Mutating a nanobody against the helical face of a bacterial toxin

The surface this nanobody covered was mostly helical, with a short loop between the helices and a strand along one edge. It belonged to a bacterial toxin and offered hydrophobic patches, an exposed tyrosine and a cluster of acidic side chains. All structures and binding outcomes here were computed, and none was checked by experiment.

Target sequence: MRKLLQDRAAERDLIGIATYTYKTWGPRQTDRYLDLLEEGIRRIAQHPEAGEPRDDLLPHYWSVRIEHHVVFYTFTDSEVRIRRVLHEMMDLGRHL

Starting nanobody: QVQLVESGGGLVQAGGSLRLSCAASGRTSRTFLLGWFRQAPGKEREFVAAIDVSADVTYYADSVKGRFTISRDNAKNTVYLQMNSLKPEDTAVYYCAALGLIRRSSGYPSPRAYWGQGTQVTVSS

Predicted complex (target, then binder):
């Protein structure tokens, strides 16, 4: 299995998602949503070539939709790096 | 992992004040949001206030704005809720709740929510 890494921008994205969910729906729903995101990110680490190539946005970027968010990542033979976690309704070109 | 300990609850007369404390402790990643929820008898748990420790930004439910103040002690990962002008409808169990980064089984850090045990606040008329 490839090493799973995370950019600081993706960490900030996840913090924002958690903060919004916490304030809106409370800590219990925050844990449930974050668990769904984690499960999807774990699947990316196992099978990164199963995602969608997104060279239309940035060179060598890939994406997977998980619930209401799109996870952007890159990978090599040895690692998968989570680049961003953006809401599905965002203008992805502007926020990458 | 992260443990939250509330204190400062009690019985107070309407119009009075009370200060709640919540200390976060543990060995995992850093706490980045600390706050309070409350649950009155027969009602759902509702958001009260929170503070983002990295951005120093505060959030309040409309029902407590101007009466409650959240603050923190940076040295100890402790948050305070100063409750002024208390009303009988503020009677509830107050729960501290936090978000912190933890290392999940996949090895990368991600947010996780934590609850305290609650402290009773009773406001008599």
């Amino acid at each position: 299995m490839r090493k799973l890494l995370q950019d600081r921008a993706a960490e900030r994205d996840l913090i924002g998602i958690a903060t919004y969910t916490y304030k809106t729906w409370g800590p219990r729903q925050t844990d449930r949503y974050l668990d769904l995101l984690e499960e999807g990110i774990r699947r990316i680490a196992q099978h990164p070539e199963a995602g969608e190539p997104r060279d239309d946005l940035l060179p060598h970027y890939w994406s997977v939709r998980i619930e209401h968010h799109v996870v952007f990542y890159t990978f090599t033979d040895s690692e998968v790096r989570i680049r961003r976690v953006l809401h599905e309704m965002m203008d992805l070109g502007r926020h990458l | 992992q992260v443990q939250l300990v509330e204190s400062g609850g009690g019985l107070v007369q309407a119009g009075g004040s009370l200060r709640l404390s919540c200390a976060a402790s543990g060995r995992t990643s850093r706490t980045f949001l600390l706050g309070w929820f409350r649950q009155a008898p027969g009602k759902e748990r509702e958001f009260v206030a929170a503070i983002d420790v990295s951005a120093d930004v505060t959030y309040y439910a409309d029902s407590v704005k101007g009466r409650f103040t959240i603050s923190r002690d940076n040295a100890k990962n402790t948050v305070y809720l100063q409750m002024n002008s208390l009303k009988p409808e503020d009677t509830a169990v107050y729960y501290c709740a936090a978000l912190g980064l933890i290392r999940r089984s996949s090895g990368y850090p991600s947010p996780r929510a934590y609850w305290g045990q609650g402290t009773q606040v009773t406001v008599s008329s």

Numbering runs sequentially along each chain and follows no antibody scheme. Each candidate carried one mutation and was compared with the parent, meaning the best design up to that point.

R104E, in CDR3, was predicted to be harmful. The arginine had formed salt bridges with the target's D35 and E38, and with glutamate the complex could no longer be modelled confidently. Placing an acid beside two other acids probably turned attraction into repulsion.

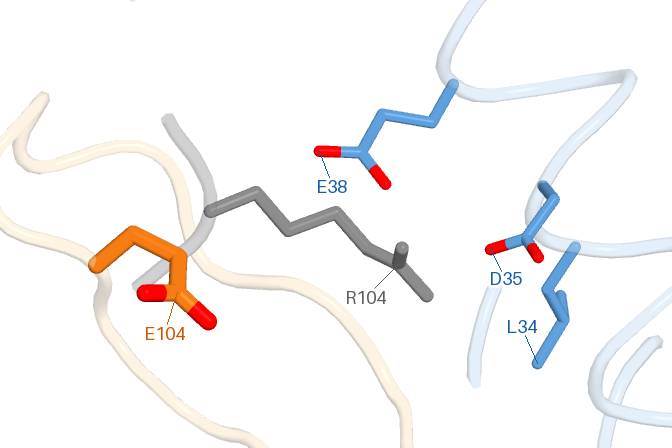
R104E near the target's L34, D35 and E38, with the old side chain in gray, the new one in orange and target residues in blue. The close-ups each come from a single predicted structure, whose polar contacts are dashed; the text counts only contacts that most of the models share.

L34K, in the binder's CDR1, was predicted to be harmless but brought no gain. Leucine and lysine both only grazed the target's Y22, which suggests that this side chain had little part in the interface.

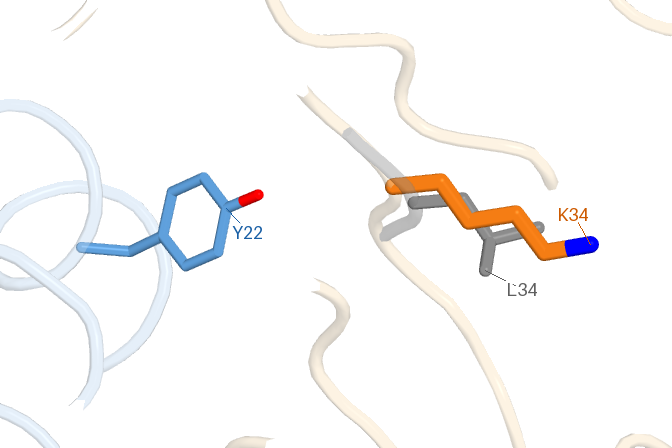
The binder's L34K beside target Y22.

R104F was predicted to diminish binding, and no reliable placement of the nanobody emerged. Phenylalanine has no charge to repel D35 and E38, but it cannot form salt bridges with them either. Together with the glutamate result, this suggested that the positive charge itself mattered.

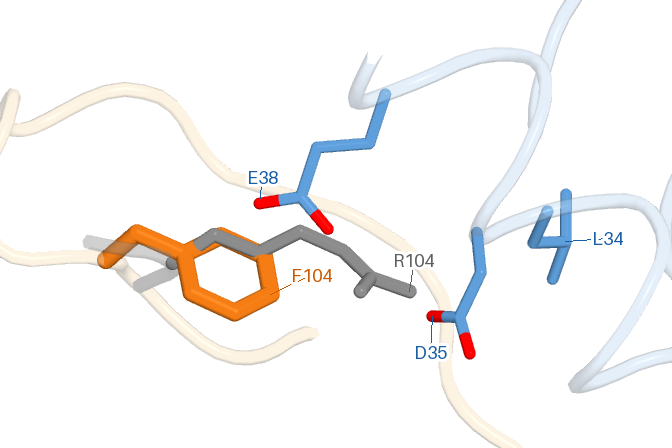
R104F with target L34, D35 and E38.

R112N, also in CDR3, was computed to be unfavorable. The arginine had made only marginal contact with the target's D31 and L34, yet asparagine left the binding mode uncertain. The contacts did not explain this, although a positive charge near an acidic surface can help without forming a steady pair.

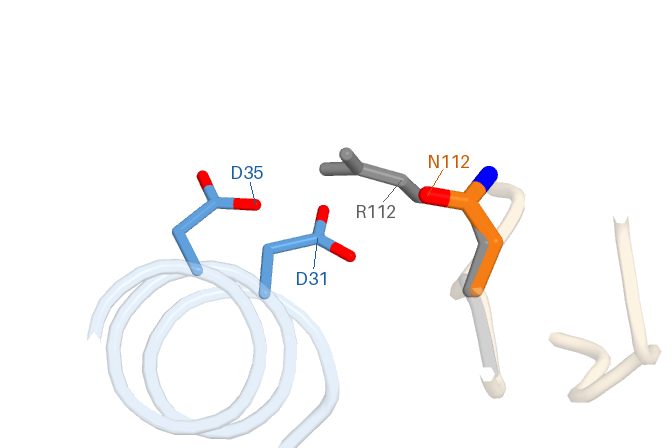
R112N near target D31 and D35.

In CDR1, F32R was predicted to be harmful. The phenylalanine had rested against the target's I15, and the arginine version gave no dependable complex. A charged side chain was presumably a poor substitute for a ring covering a hydrophobic spot.

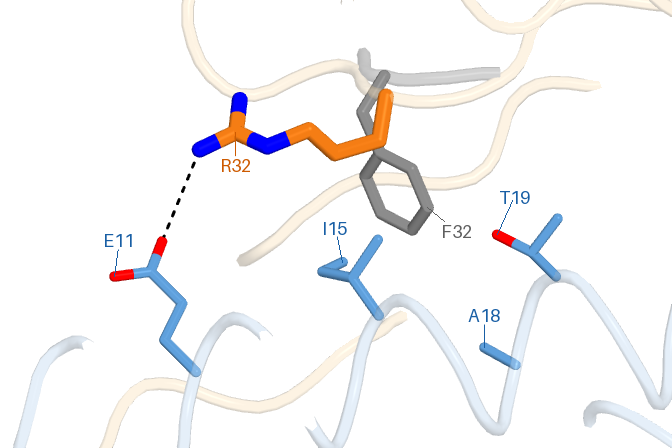
F32R with target E11, I15, A18 and T19.

Next door, L33Q was predicted to diminish binding. Leucine had nestled against the target's T19 and Y22, whereas with glutamine the docking was uncertain. The two are fairly close in size, so the likely cost was putting a polar amide into a greasy contact.

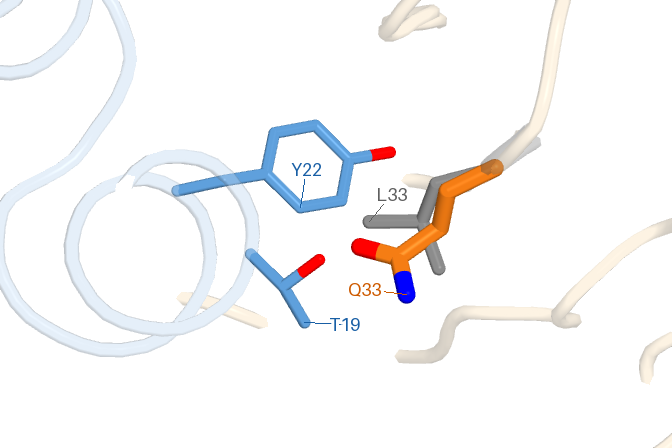
L33Q beside target T19 and Y22.

A98W, near the start of CDR3, was computed to be unfavorable. Alanine had only brushed the target's Y22, and tryptophan yielded no trustworthy model. Its binder neighbors A97 and L99 both lay against that tyrosine, so a large ring may have disturbed their arrangement.

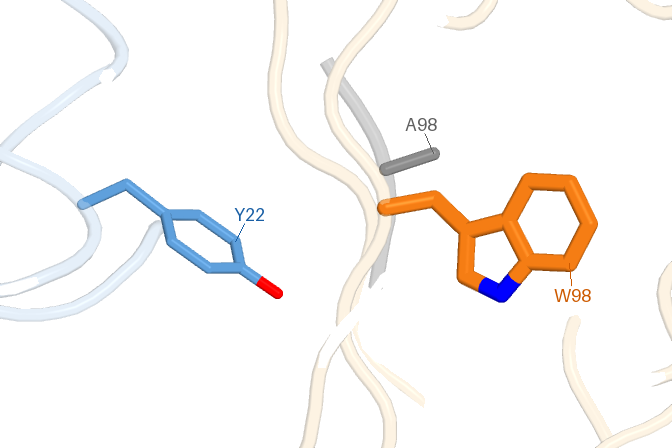
A98W next to target Y22.

The CDR2 mutation A50V was predicted to be harmful. This alanine also sat at the fringe of the target's Y22, and valine left the nanobody without a clear position. Even a small branched side chain may have been too much here, so a light contact need not mean spare room.

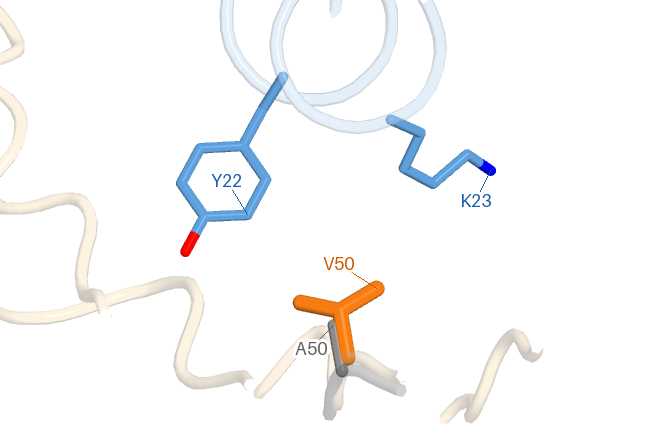
A50V with target Y22 and K23.

R112I was predicted to diminish binding. Arginine's faint contacts with target D31 and L34 gave way to an unresolved binding mode. Since a polar and a hydrophobic replacement had both fared poorly, arginine probably supplied something neither could, perhaps charge or support for the loop's shape.

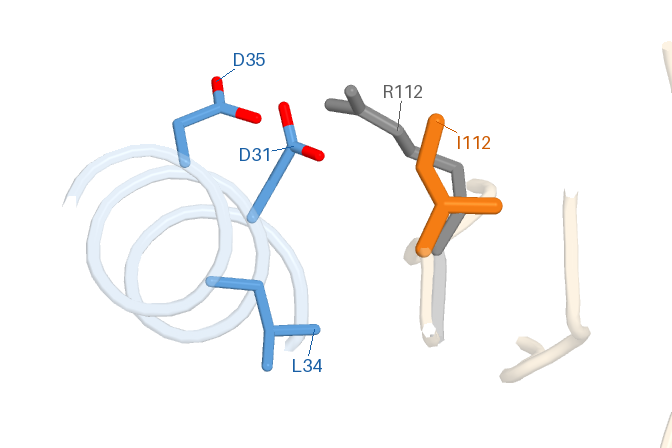
R112I near target D31, L34 and D35.

A113Y, in CDR3, was computed to be unfavorable. Alanine had fitted against the target's P27 while its backbone hydrogen-bonded to D31. No convincing complex formed with tyrosine, plausibly because the ring could not fit where the backbone came so close to the target.

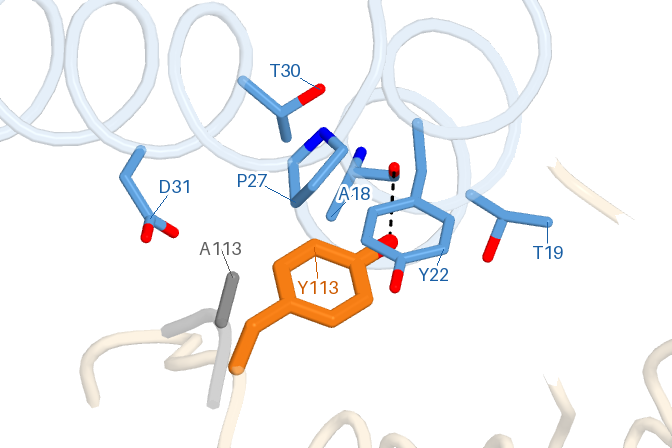
A113Y among target A18, T19, Y22, P27, T30 and D31.

For Y108S, in CDR3, the prediction was harmless, with no real change. Tyrosine had touched the target's L4, Q6 and I41, and serine kept only Q6. Losing those contacts at no apparent cost suggested that tyrosine gained little overall from this site. The starting design remained the parent.

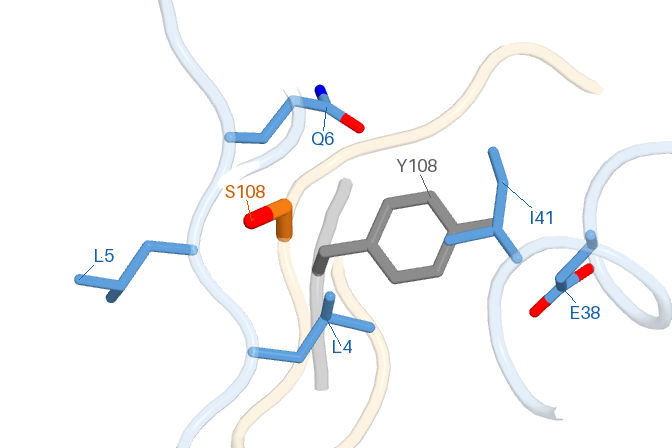
Y108S with target L4, L5, Q6, E38 and I41.

S110R, two residues along, was predicted to boost binding. Serine had made no steady contact, while arginine lay along the target's L34 and formed salt bridges with D35 and E38. Its long aliphatic stem and charged tip seemed well matched to a leucine bordered by acids. The binder's Y108 lost contact with target I41, but the candidate still became the new parent.

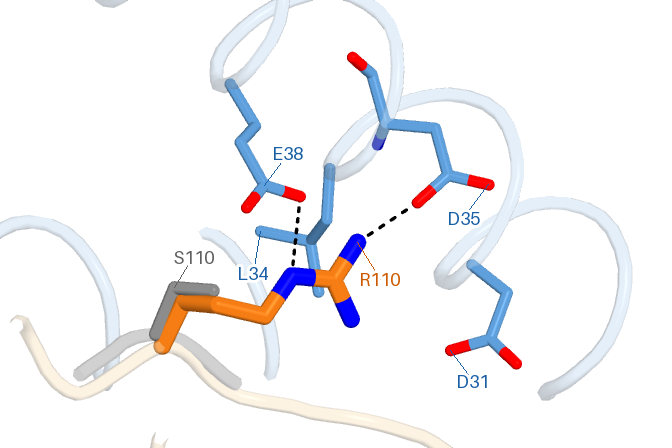
S110R with target D31, L34, D35 and E38.

On that parent, the binder mutation L34M was computed to be neutral and was not kept. Methionine, like leucine and lysine, only skimmed the target's Y22, again suggesting a tolerant position.

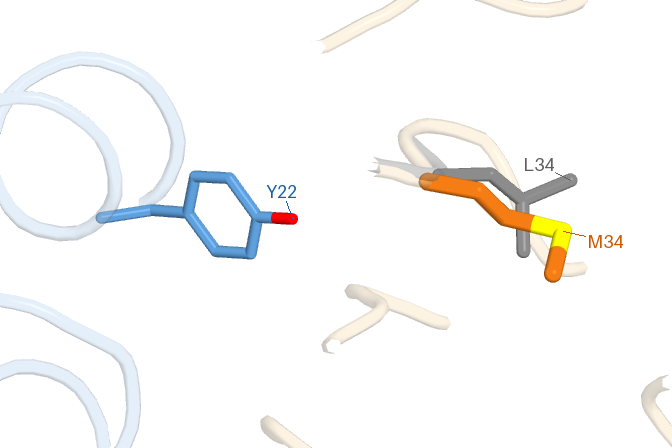
The binder's L34M beside target Y22.

Y108F was predicted to be helpful. In this parent, tyrosine reached only the target's L4 and Q6, whereas phenylalanine kept both and added L14, I41 and I82. The binder's L101 also picked up a contact with target E11. Removing the hydroxyl probably let the ring settle into a hydrophobic pocket. That would also fit the serine result, if the hydroxyl had been offsetting the ring's benefit. The parent now carried S110R/Y108F.

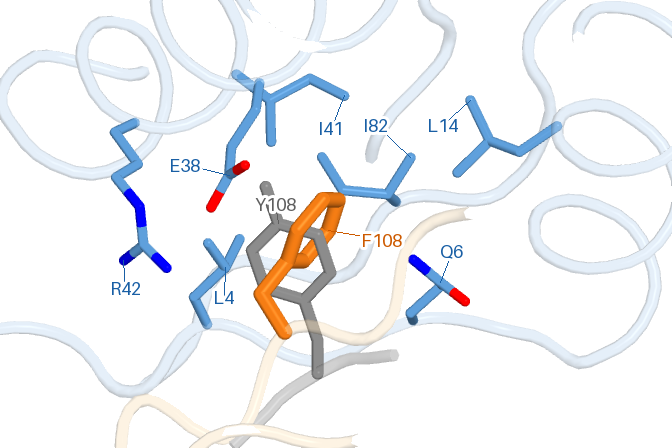
Y108F among target L4, Q6, L14, E38, I41, R42 and I82.

A113S was predicted to be strongly harmful. Serine kept alanine's contacts and even added hydrogen bonds to the target's D31 and the backbone of P27. Elsewhere, however, binder A97 lost touch with target P27, and binder W115 with target R28. The new bonds may not have repaid the cost of burying a hydroxyl and shifting the neighbors. As with tyrosine, the site seemed too snug for more than a methyl group.

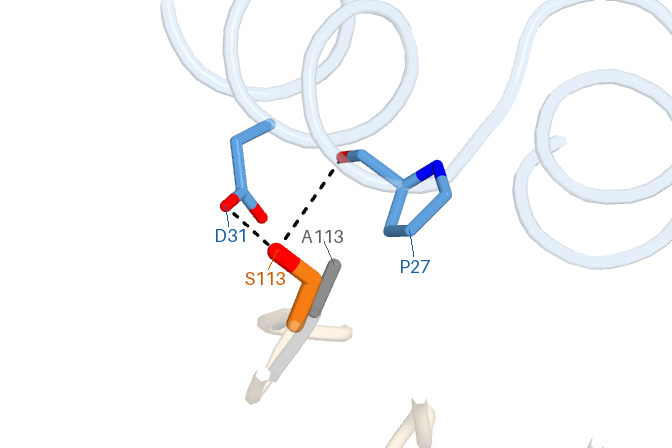
A113S with target P27 and D31.

Y59R, in CDR2, was predicted to diminish binding sharply. Tyrosine had lain against the target's K23, and arginine kept that contact but brought two positive charges together. Repulsion was the likely cause, since this part of the target, unlike the patch facing binder R110, was basic.

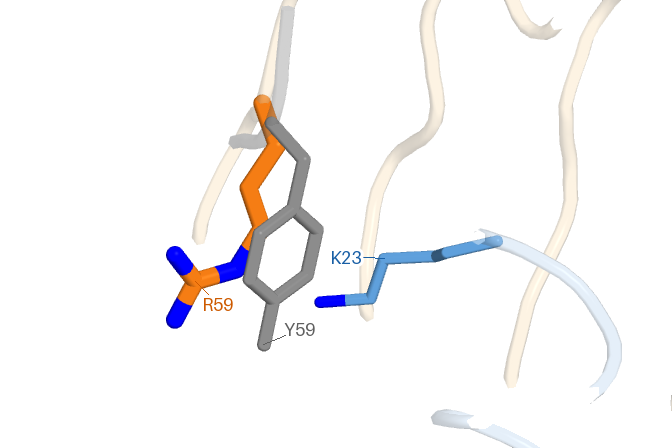
Y59R beside target K23.

G35I, at the end of CDR1, was computed to be highly unfavorable. The glycine backbone had hydrogen-bonded to the target's Y22, and with isoleucine no credible complex was found. A bulky side chain probably filled the space the tyrosine needed to reach that backbone.

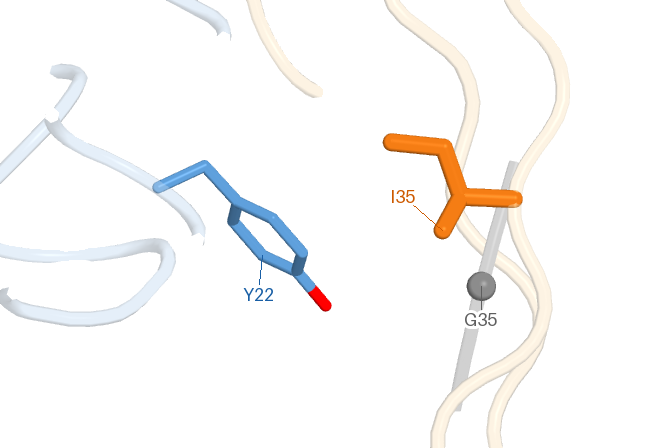
G35I next to target Y22.

P109V, in CDR3, was predicted to boost binding substantially. Valine preserved proline's backbone hydrogen bond to the target's Q6, while its packing moved from Q6 to E11. Binder R30 gained a salt bridge with E11, and binder R104 and R110 both settled against target E38. Removing the proline ring may have freed the loop to sit better, which would account for gains beyond the mutated residue. This mutation was kept.

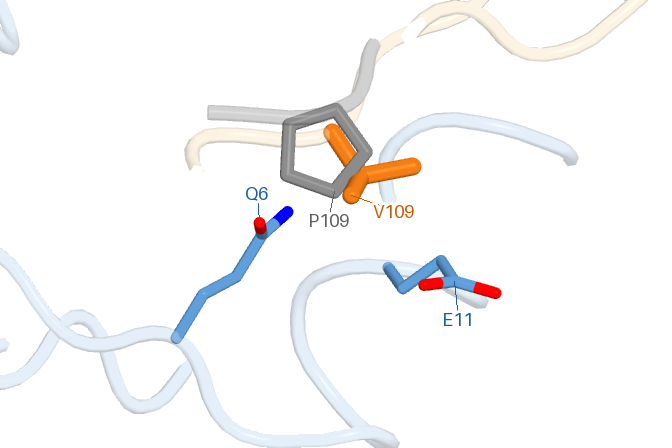
P109V with target Q6 and E11.

The best design overall was Y108F/P109V/S110R, with three consecutive CDR3 mutations. It had a confidently modelled interface and was predicted to bind far better than the starting nanobody.

Final sequence: QVQLVESGGGLVQAGGSLRLSCAASGRTSRTFLLGWFRQAPGKEREFVAAIDVSADVTYYADSVKGRFTISRDNAKNTVYLQMNSLKPEDTAVYYCAALGLIRRSSGFVRPRAYWGQGTQVTVSS

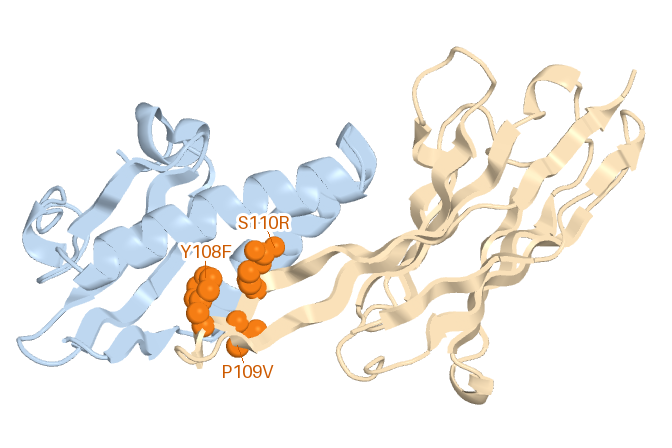
The final complex, with the target in pale blue, the binder in pale orange and the mutated side chains as orange spheres.

For this target, the predictions favored a close, largely hydrophobic fit around its Y22 and the neighboring helix surface. Binder L33, F37, A97 and L99 surrounded that tyrosine, G35 hydrogen-bonded to it, and F32 covered target I15. Of these, only 32, 33 and 35 were mutated, and the results argued for hydrophobic side chains at the first two and glycine at the third. Alanine was preferred at binder positions 50, 98 and 113, while 34 accepted both substitutions tried.

At the target's acidic D31, D35 and E38, the predictions favored arginines at binder positions 104 and 110, with R112 retained nearby. Toward the strand, they favored phenylalanine at 108 for the pocket around target L4, L14 and I41, and valine at 109 with its backbone bond to Q6 intact. They disfavored removing positive charge near the acids, adding it opposite target K23, making the hydrophobic contacts polar, and enlarging the small residues, even when that added hydrogen bonds.